Mutations in a minibinder designed against a DUF2493 domain-containing protein

Target, from an Oscillospiraceae bacterium: MKIAVVGSRTITNVDLAPYLTDCDEIISGGARGVDACAAAYAKEHGIQLTEILPKYERYGRAAPILRNKEIVDAADQILIFWDDKSRGTASVIEYAKKSKKEYQLILLSNH

Starting binder, 76 residues: YSADEIYNLVEMAGEAYNSVKNILKERELSEGEARRAKEELNRAIDRFMESINSDYPVERMRERLAEILAIKRRLQ

A model of the two together, with the target as the first chain:
Amino acid sequence: MKIAVVGSRTITNVDLAPYLTDCDEIISGGARGVDACAAAYAKEHGIQLTEILPKYERYGRAAPILRNKEIVDAADQILIFWDDKSRGTASVIEYAKKSKKEYQLILLSNH
Amino acid sequence: YSADEIYNLVEMAGEAYNSVKNILKERELSEGEARRAKEELNRAIDRFMESINSDYPVERMRERLAEILAIKRRLQ
């Protein structure tokens, strides 16, 4: 099962193990924060990692949000870590709903 | 607002950004003119990205997009 890991850049040191128990491939954006946690987890556990990078040359600072659509489309399920503020991550949630993708939302503002 | 509206505005901003970059590559501007236009473009896209915030109304995103489009119009 291909699981996309998406989240706010401000979130670090998240424990992914509880959420990735049936995962053949991790898809992430190659950024900091949650994306970095996903890359580290994939490396530690020998899980295939696919990183879909932003096209900064074409879209500038808007590239990461546009890249997130590609991530959602590529995955079977979406794991989302959200700081309750990032509208970019909020748009991933809504896009997943519109695309009828299975997703799991984890709010981390309680820490 | 909705995810569709946010994504549509972001796509429009990214496309406008890319259009301006292409115009700047094709126009024979002085080094100073090209640098100022690129700096103006980068500030405009940064302001747009800052407007993507749940504390702000979506109208702010539209205003920031209009700033990028104004740069494009001036260079065409």

The site centered on target residues Tyr56 to Lys69, where a loop at Gly60 and Arg61 joins helical segments, and extended to Arg87 through Lys98. It offered positively charged side chains around a hydrophobic patch at Ala62, Ile65 and Leu66, and the binder met it with its first two helices. All structures and changes in binding described here were predicted, not measured.

In design 1, which introduced Ala3Glu, Val10Ala, Asn18Arg and Asp46Asn into the starting binder, predicted binding suffered. No reliable pose emerged. Binder Val10 had rested on target Ile65 and Leu66, which alanine would cover less well. The other mutations put like charges near target Glu94 and Arg58 and removed the acid paired with target Arg61, so any could have contributed.

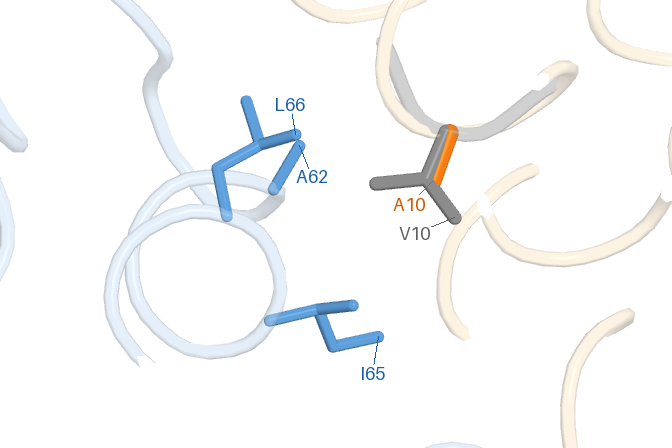
Val10Ala laid onto the earlier pose beside target Ala62, Ile65 and Leu66, with the old side chain gray, the new one orange and target residues blue. Dashes in these pictures mark polar contacts in a single prediction; some don't hold up in repeat predictions, and the text doesn't count them.

Design 2, bearing Ile6Arg, Val10Pro and Met49Thr, was predicted to bind less well than the starting binder. Its placement was also uncertain. Arginine replaced a residue lying against target Arg87, proline probably disturbed the first helix, and threonine lacked methionine's reach toward target Arg61, Ala62 and Ile65.

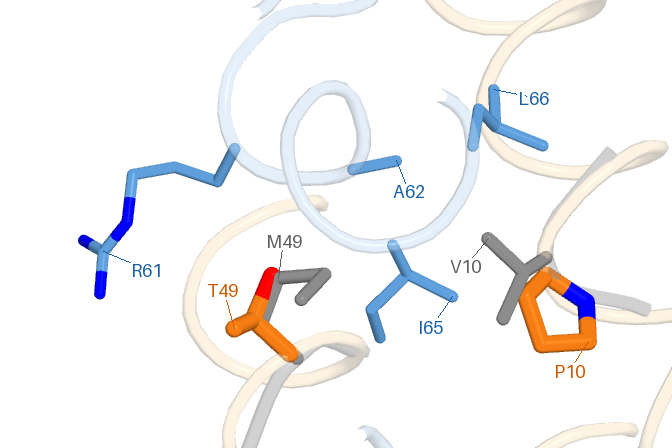
Val10Pro and Met49Thr laid onto the earlier pose, with target Arg61, Ala62, Ile65 and Leu66.

After Asn18Tyr and Asp46Gly in design 3, computed binding improved over the starting binder. Binder Tyr18 lay against target Arg58, as asparagine had, and binder Glu15 gained a salt bridge to that arginine. This may have outweighed the salt bridge to target Arg61 lost at binder position 46. Both mutations were carried forward.

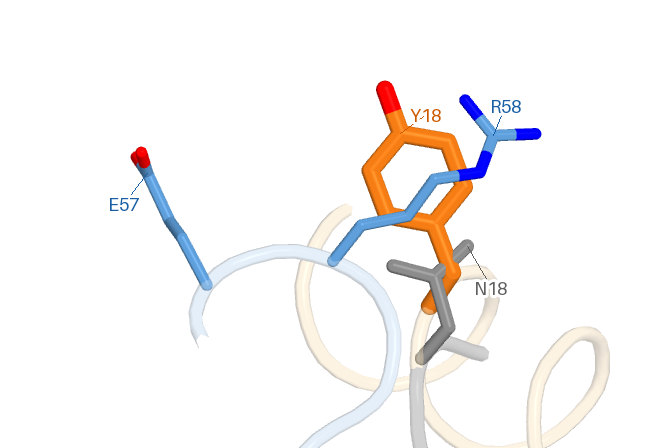
Asn18Tyr beside target Glu57 and Arg58.

With Tyr17Glu, Tyr18Gln and Ile52Leu, design 4 was expected to form its complex more readily than design 3. Binder Tyr17 had covered target Arg58 to Gly60; glutamate instead engaged target Arg61 through a salt bridge and a backbone hydrogen bond. Binder Gln18 took over the vacated surface and hydrogen-bonded to the backbone of target Glu57, while binder Leu52 only grazed target Ile65. The pose shifted, bringing binder Glu11 and Glu15 onto target Tyr59 and separating binder Asp4 and Tyr7 from target Lys98 and Ser91, respectively. Polar side chains apparently suited the exposed backbone here, and this became the best design so far.

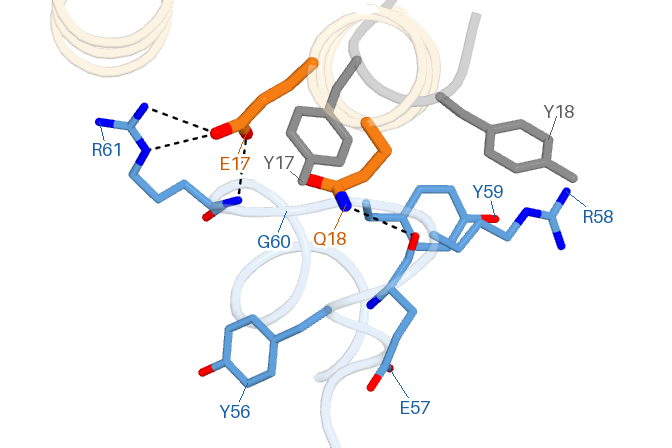
Tyr17Glu and Tyr18Gln beside target Tyr56 to Arg61.

For design 5, with Tyr7Phe, Glu15Gln and Met49Lys, the prediction was severely impaired binding relative to design 4. No dependable complex was obtained. Binder Tyr7, which had lain against target Ile65, Lys69 and Tyr95, lost its hydroxyl. Glutamine could not keep the salt bridge to target Arg58, and lysine brought a charge to hydrophobic target Ile65. These possible costs could not be separated.

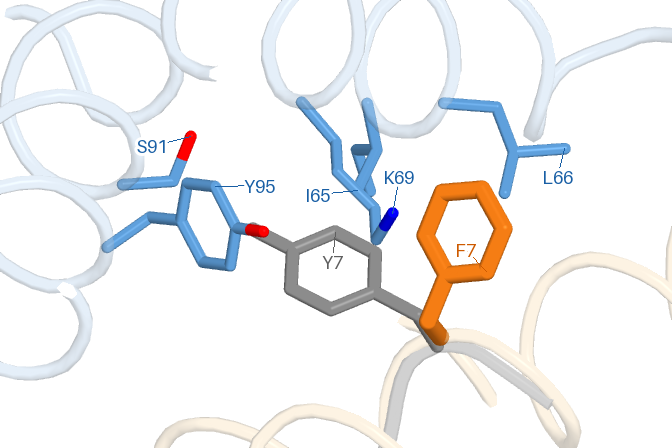
Tyr7Phe laid onto the earlier pose, with target Ile65, Leu66, Lys69, Ser91 and Tyr95.

In design 6, Val10Ile, Arg36Glu and Arg43Lys left predicted binding about level with design 4. Binder Ile10 kept valine's contacts with target Ile65 and Leu66, though not Ala62, suggesting that a slightly larger aliphatic group was tolerated. Binder positions 36 and 43 had no lasting contact with the target. The mutations were not retained.

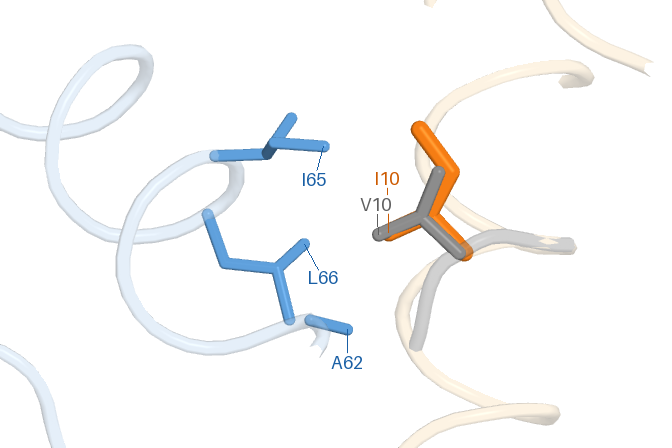
Val10Ile beside target Ala62, Ile65 and Leu66.

Design 7, bearing Asp4Glu and Asn53Tyr, was predicted to bind better than design 4. Binder Asn53 had only brushed target Arg87, whereas tyrosine lay against it, as aromatic rings often do with arginine. Binder Glu50 gained a salt bridge to the same residue, Leu52 settled onto target Ile65, and Asn42 formed a backbone hydrogen bond with target Arg61. Binder position 4 remained out of contact, making the tyrosine the likelier cause, although it was not tested alone. Both mutations were kept.

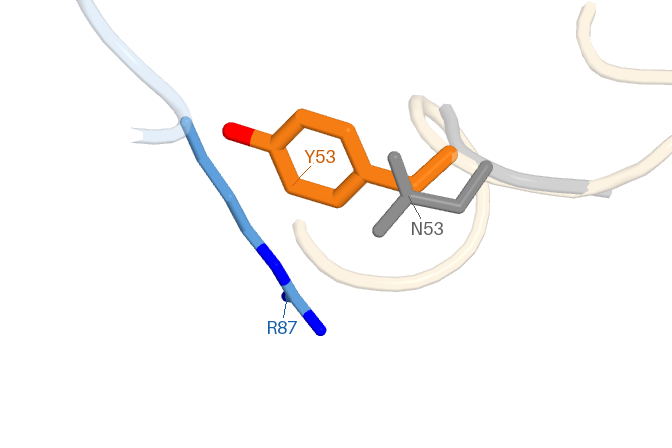
Asn53Tyr beside target Arg87.

Following Gln18Asn, Leu41Ala and Asn42Asp in design 8, modelled binding fell below that of design 7. The shorter binder Asn18 kept the hydrogen bond to target Glu57 but no longer covered Tyr59 and Gly60, a plausible source of the loss. Binder Ala41 gave up a marginal contact with target Arg61, while Asp42 preserved the backbone hydrogen bond there.

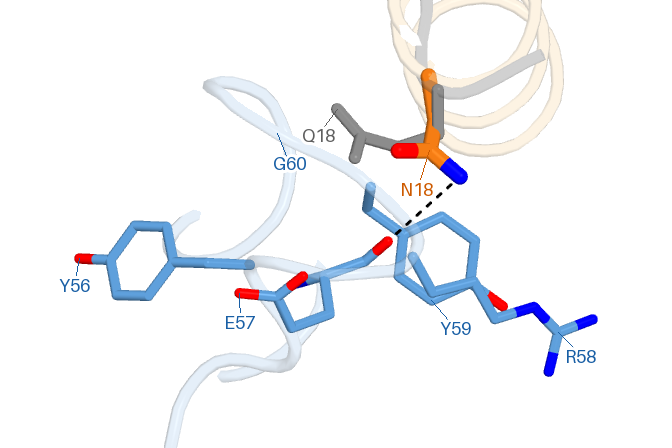
Gln18Asn beside target Tyr56 to Gly60.

With Ala3Ile and Lys38Arg, design 9 was expected to associate about as readily as design 7, which remained the best design so far. Binder Ile3 met target Tyr95 and Lys98 just as alanine had, so the added bulk found no new partner. Binder position 38 stayed clear of the target.

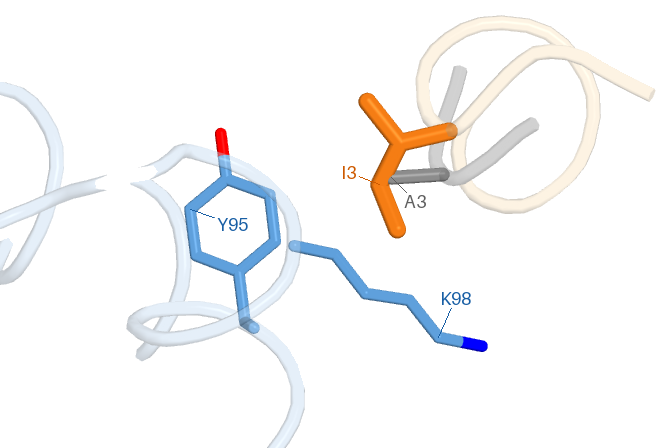
Ala3Ile beside target Tyr95 and Lys98.

For design 10, with Glu11Lys, Glu17Tyr, Gln18Asn and Leu52Ile, the calculation indicated weaker binding than design 7. Binder Lys11 lost glutamate's hydrogen bond to target Tyr59. Binder Tyr17 returned to target Arg58 to Gly60 at the expense of the bonds to Arg61, Asn18 touched only target Arg58, and Ile52 drew back from target Ile65. A new hydrogen bond from binder Lys21 to the backbone of target Glu57 apparently did not compensate.

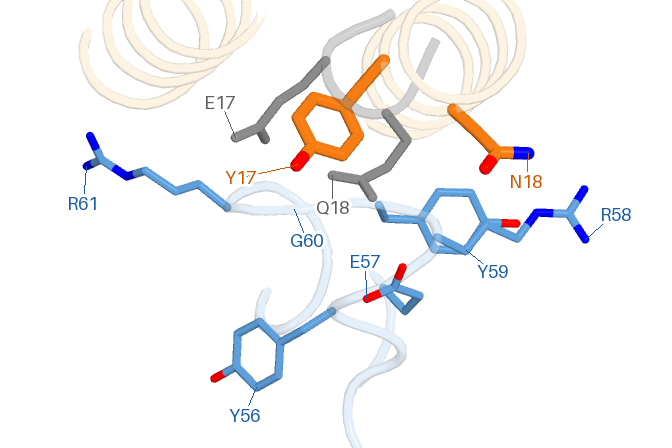
Glu17Tyr and Gln18Asn beside target Tyr56 to Arg61.

In design 11, predicted binding was essentially unaffected by Lys21Met and Met49Leu, and design 7 was retained. Binder position 21 made no steady contact before or after. Binder Leu49 stayed on target Arg61 and exchanged Ile65 for Ala62, suggesting that either hydrophobic residue could serve. Binder Glu17 lost its salt bridge to target Arg61 without evident net cost.

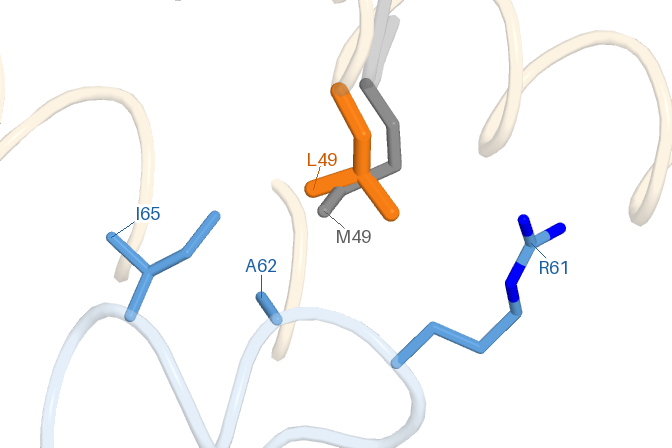
Met49Leu beside target Arg61, Ala62 and Ile65.

Design 12, bearing Ala3Ile, Arg47Glu, Tyr56Gln and Arg62Met, was predicted to bind better than design 7. Binder Ile3 again met target Tyr95 and Lys98, and the other mutated positions lay outside the interface. Binder Tyr53 reached target Ile65 as Val10 and Met49 left it, Met49 gained target Ala62, and binder Asn42 lost its hydrogen bond. These contacts did not clearly explain the gain, particularly as Ala3Ile had brought none in design 9. Removing two arginines may have favored approach to the positive site. All four mutations were carried forward.

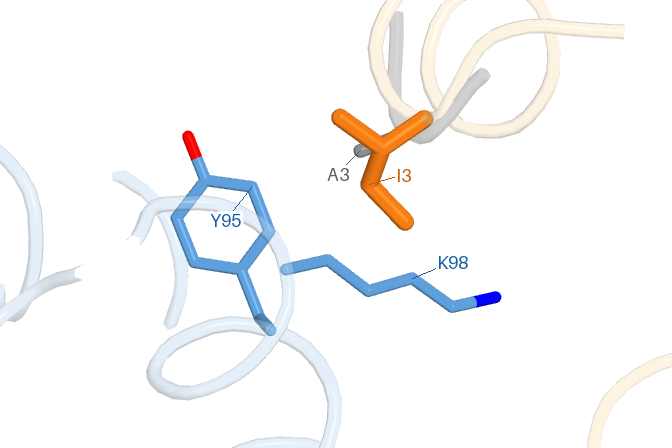
Ala3Ile next to target Tyr95 and Lys98.

After Tyr7Trp, Val10Tyr and Ile45Tyr in design 13, computed binding dropped far below that of design 12. The binder could not be placed with confidence. Binder Tyr7 had fitted against target Ile65, Lys69 and Tyr95, Val10 against target Leu66, and Ile45 against target Arg61. Enlarging all three probably crowded the center of the interface.

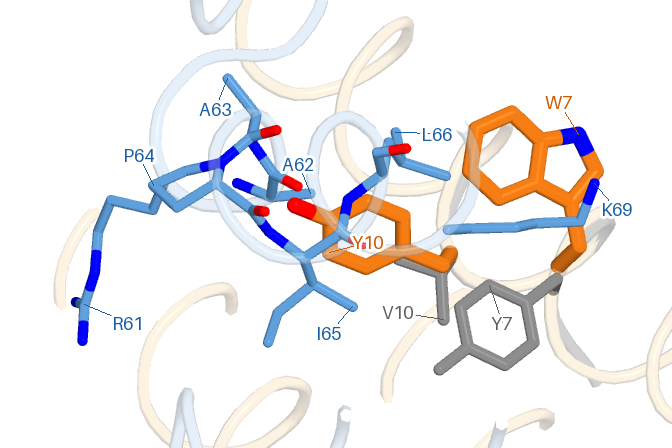
Tyr7Trp and Val10Tyr laid onto the earlier pose, with target Arg61 to Leu66 and Lys69.

With Ile3Leu, Glu11Arg, Glu15Leu and Glu17Arg, design 14 was expected to form its complex much less readily than design 12. Binder positions 11 and 15 still touched target Tyr59, but their salt bridges to target Arg58 and the hydrogen bond to Tyr59 disappeared. Binder Arg11 sat near the like charge of target Lys69, and Arg17 traded the hydrogen bond to target Arg61 for contact with Gly60. Binder Leu3 additionally reached target Ser99, and Glu4 paired with target Lys69, but the loss of acidic partners probably dominated.

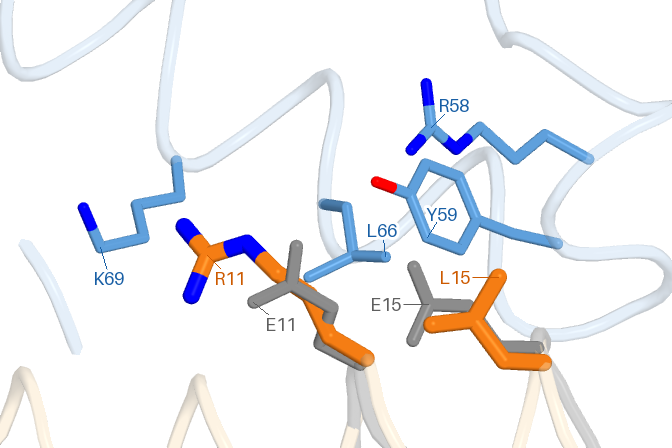
Glu11Arg and Glu15Leu beside target Arg58, Tyr59, Leu66 and Lys69.

For design 15, with Lys25Arg and Lys38Arg, the prediction was binding comparable to design 12. Both mutations conserved charge at binder positions that did not engage the target, and neither was kept.

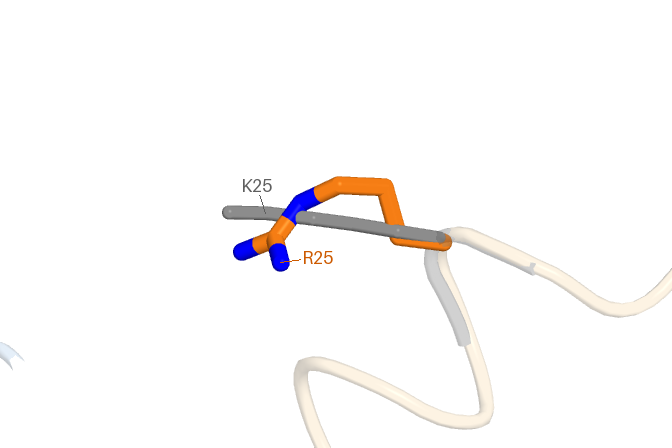
Lys25Arg, with no target residue near enough to be drawn.

In design 16, Glu15Arg and Tyr53Arg made predicted binding suffer greatly relative to design 12. No trustworthy pose was found. Binder Glu15 had paired with target Arg58, and Tyr53 had spanned target Ile65 and Arg87. Each mutation thus set an arginine opposite another, making repulsion a likely explanation.

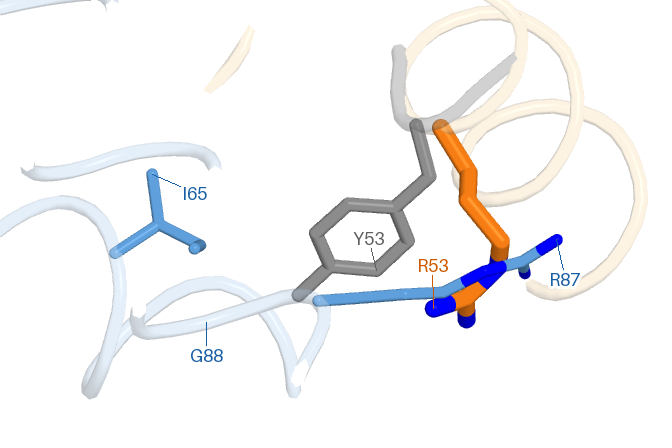
Tyr53Arg laid onto the earlier pose, with target Ile65, Arg87 and Gly88.

Design 17, bearing Glu15Asp and Gln18Lys, was predicted to bind far less well than design 12. Its position on the target was unresolved. Aspartate kept the charge of binder Glu15 but may have been too short to reach target Arg58 and Tyr59. Lysine replaced the amide that had fitted along target Glu57 to Gly60 and added positive charge beside Arg58.

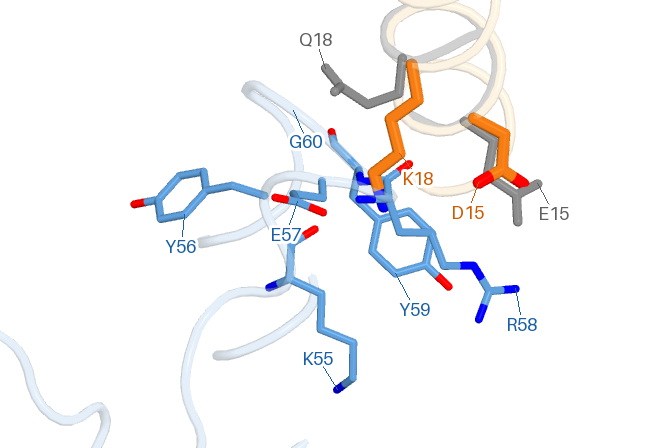
Gln18Lys and Glu15Asp laid onto the earlier pose, with target Lys55 to Gly60.

Design 12 was the best overall, with a confidently modelled interface and far better predicted binding than the starting binder.

Its sequence was: YSIEEIYNLVEMAGEAEQSVKNILKERELSEGEARRAKEELNRAIGEFMESLYSDQPVERMMERLAEILAIKRRLQ

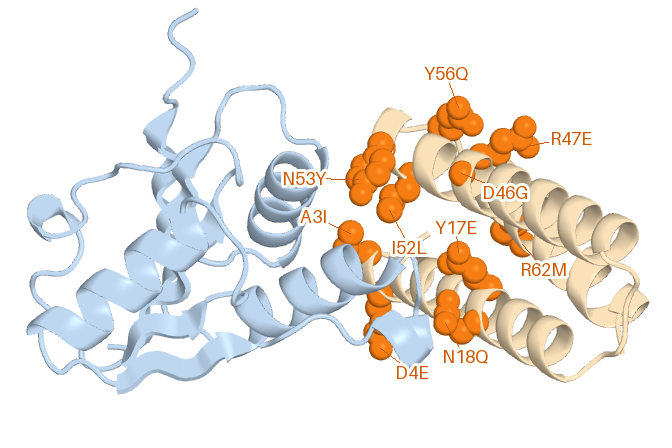
The whole final complex, with the target pale blue, the binder pale orange and side chains differing from the start shown as orange spheres.

The predictions favored a binder with an acidic, hydrogen-bonding edge and a closely fitted hydrophobic center. Along the edge, binder Glu11 and Glu15 paired with target Arg58 and lay on Tyr59, while Glu17 and Gln18 bonded to the backbone of target Arg61 and Glu57, respectively. At the center, they favored binder Tyr7 against target Ile65, Lys69 and Tyr95, valine or isoleucine at binder position 10 against target Leu66, and methionine or leucine at binder position 49, flanked by Ile45 and Leu52. Target Arg87 was well served by the ring of binder Tyr53 and the charge of Glu50. Although mutations were always tested in groups, the predictions disfavored designs with positive residues facing the target's arginines, shorter side chains at binder positions 15 and 18, or alanine, proline or a bulky ring at binder position 10.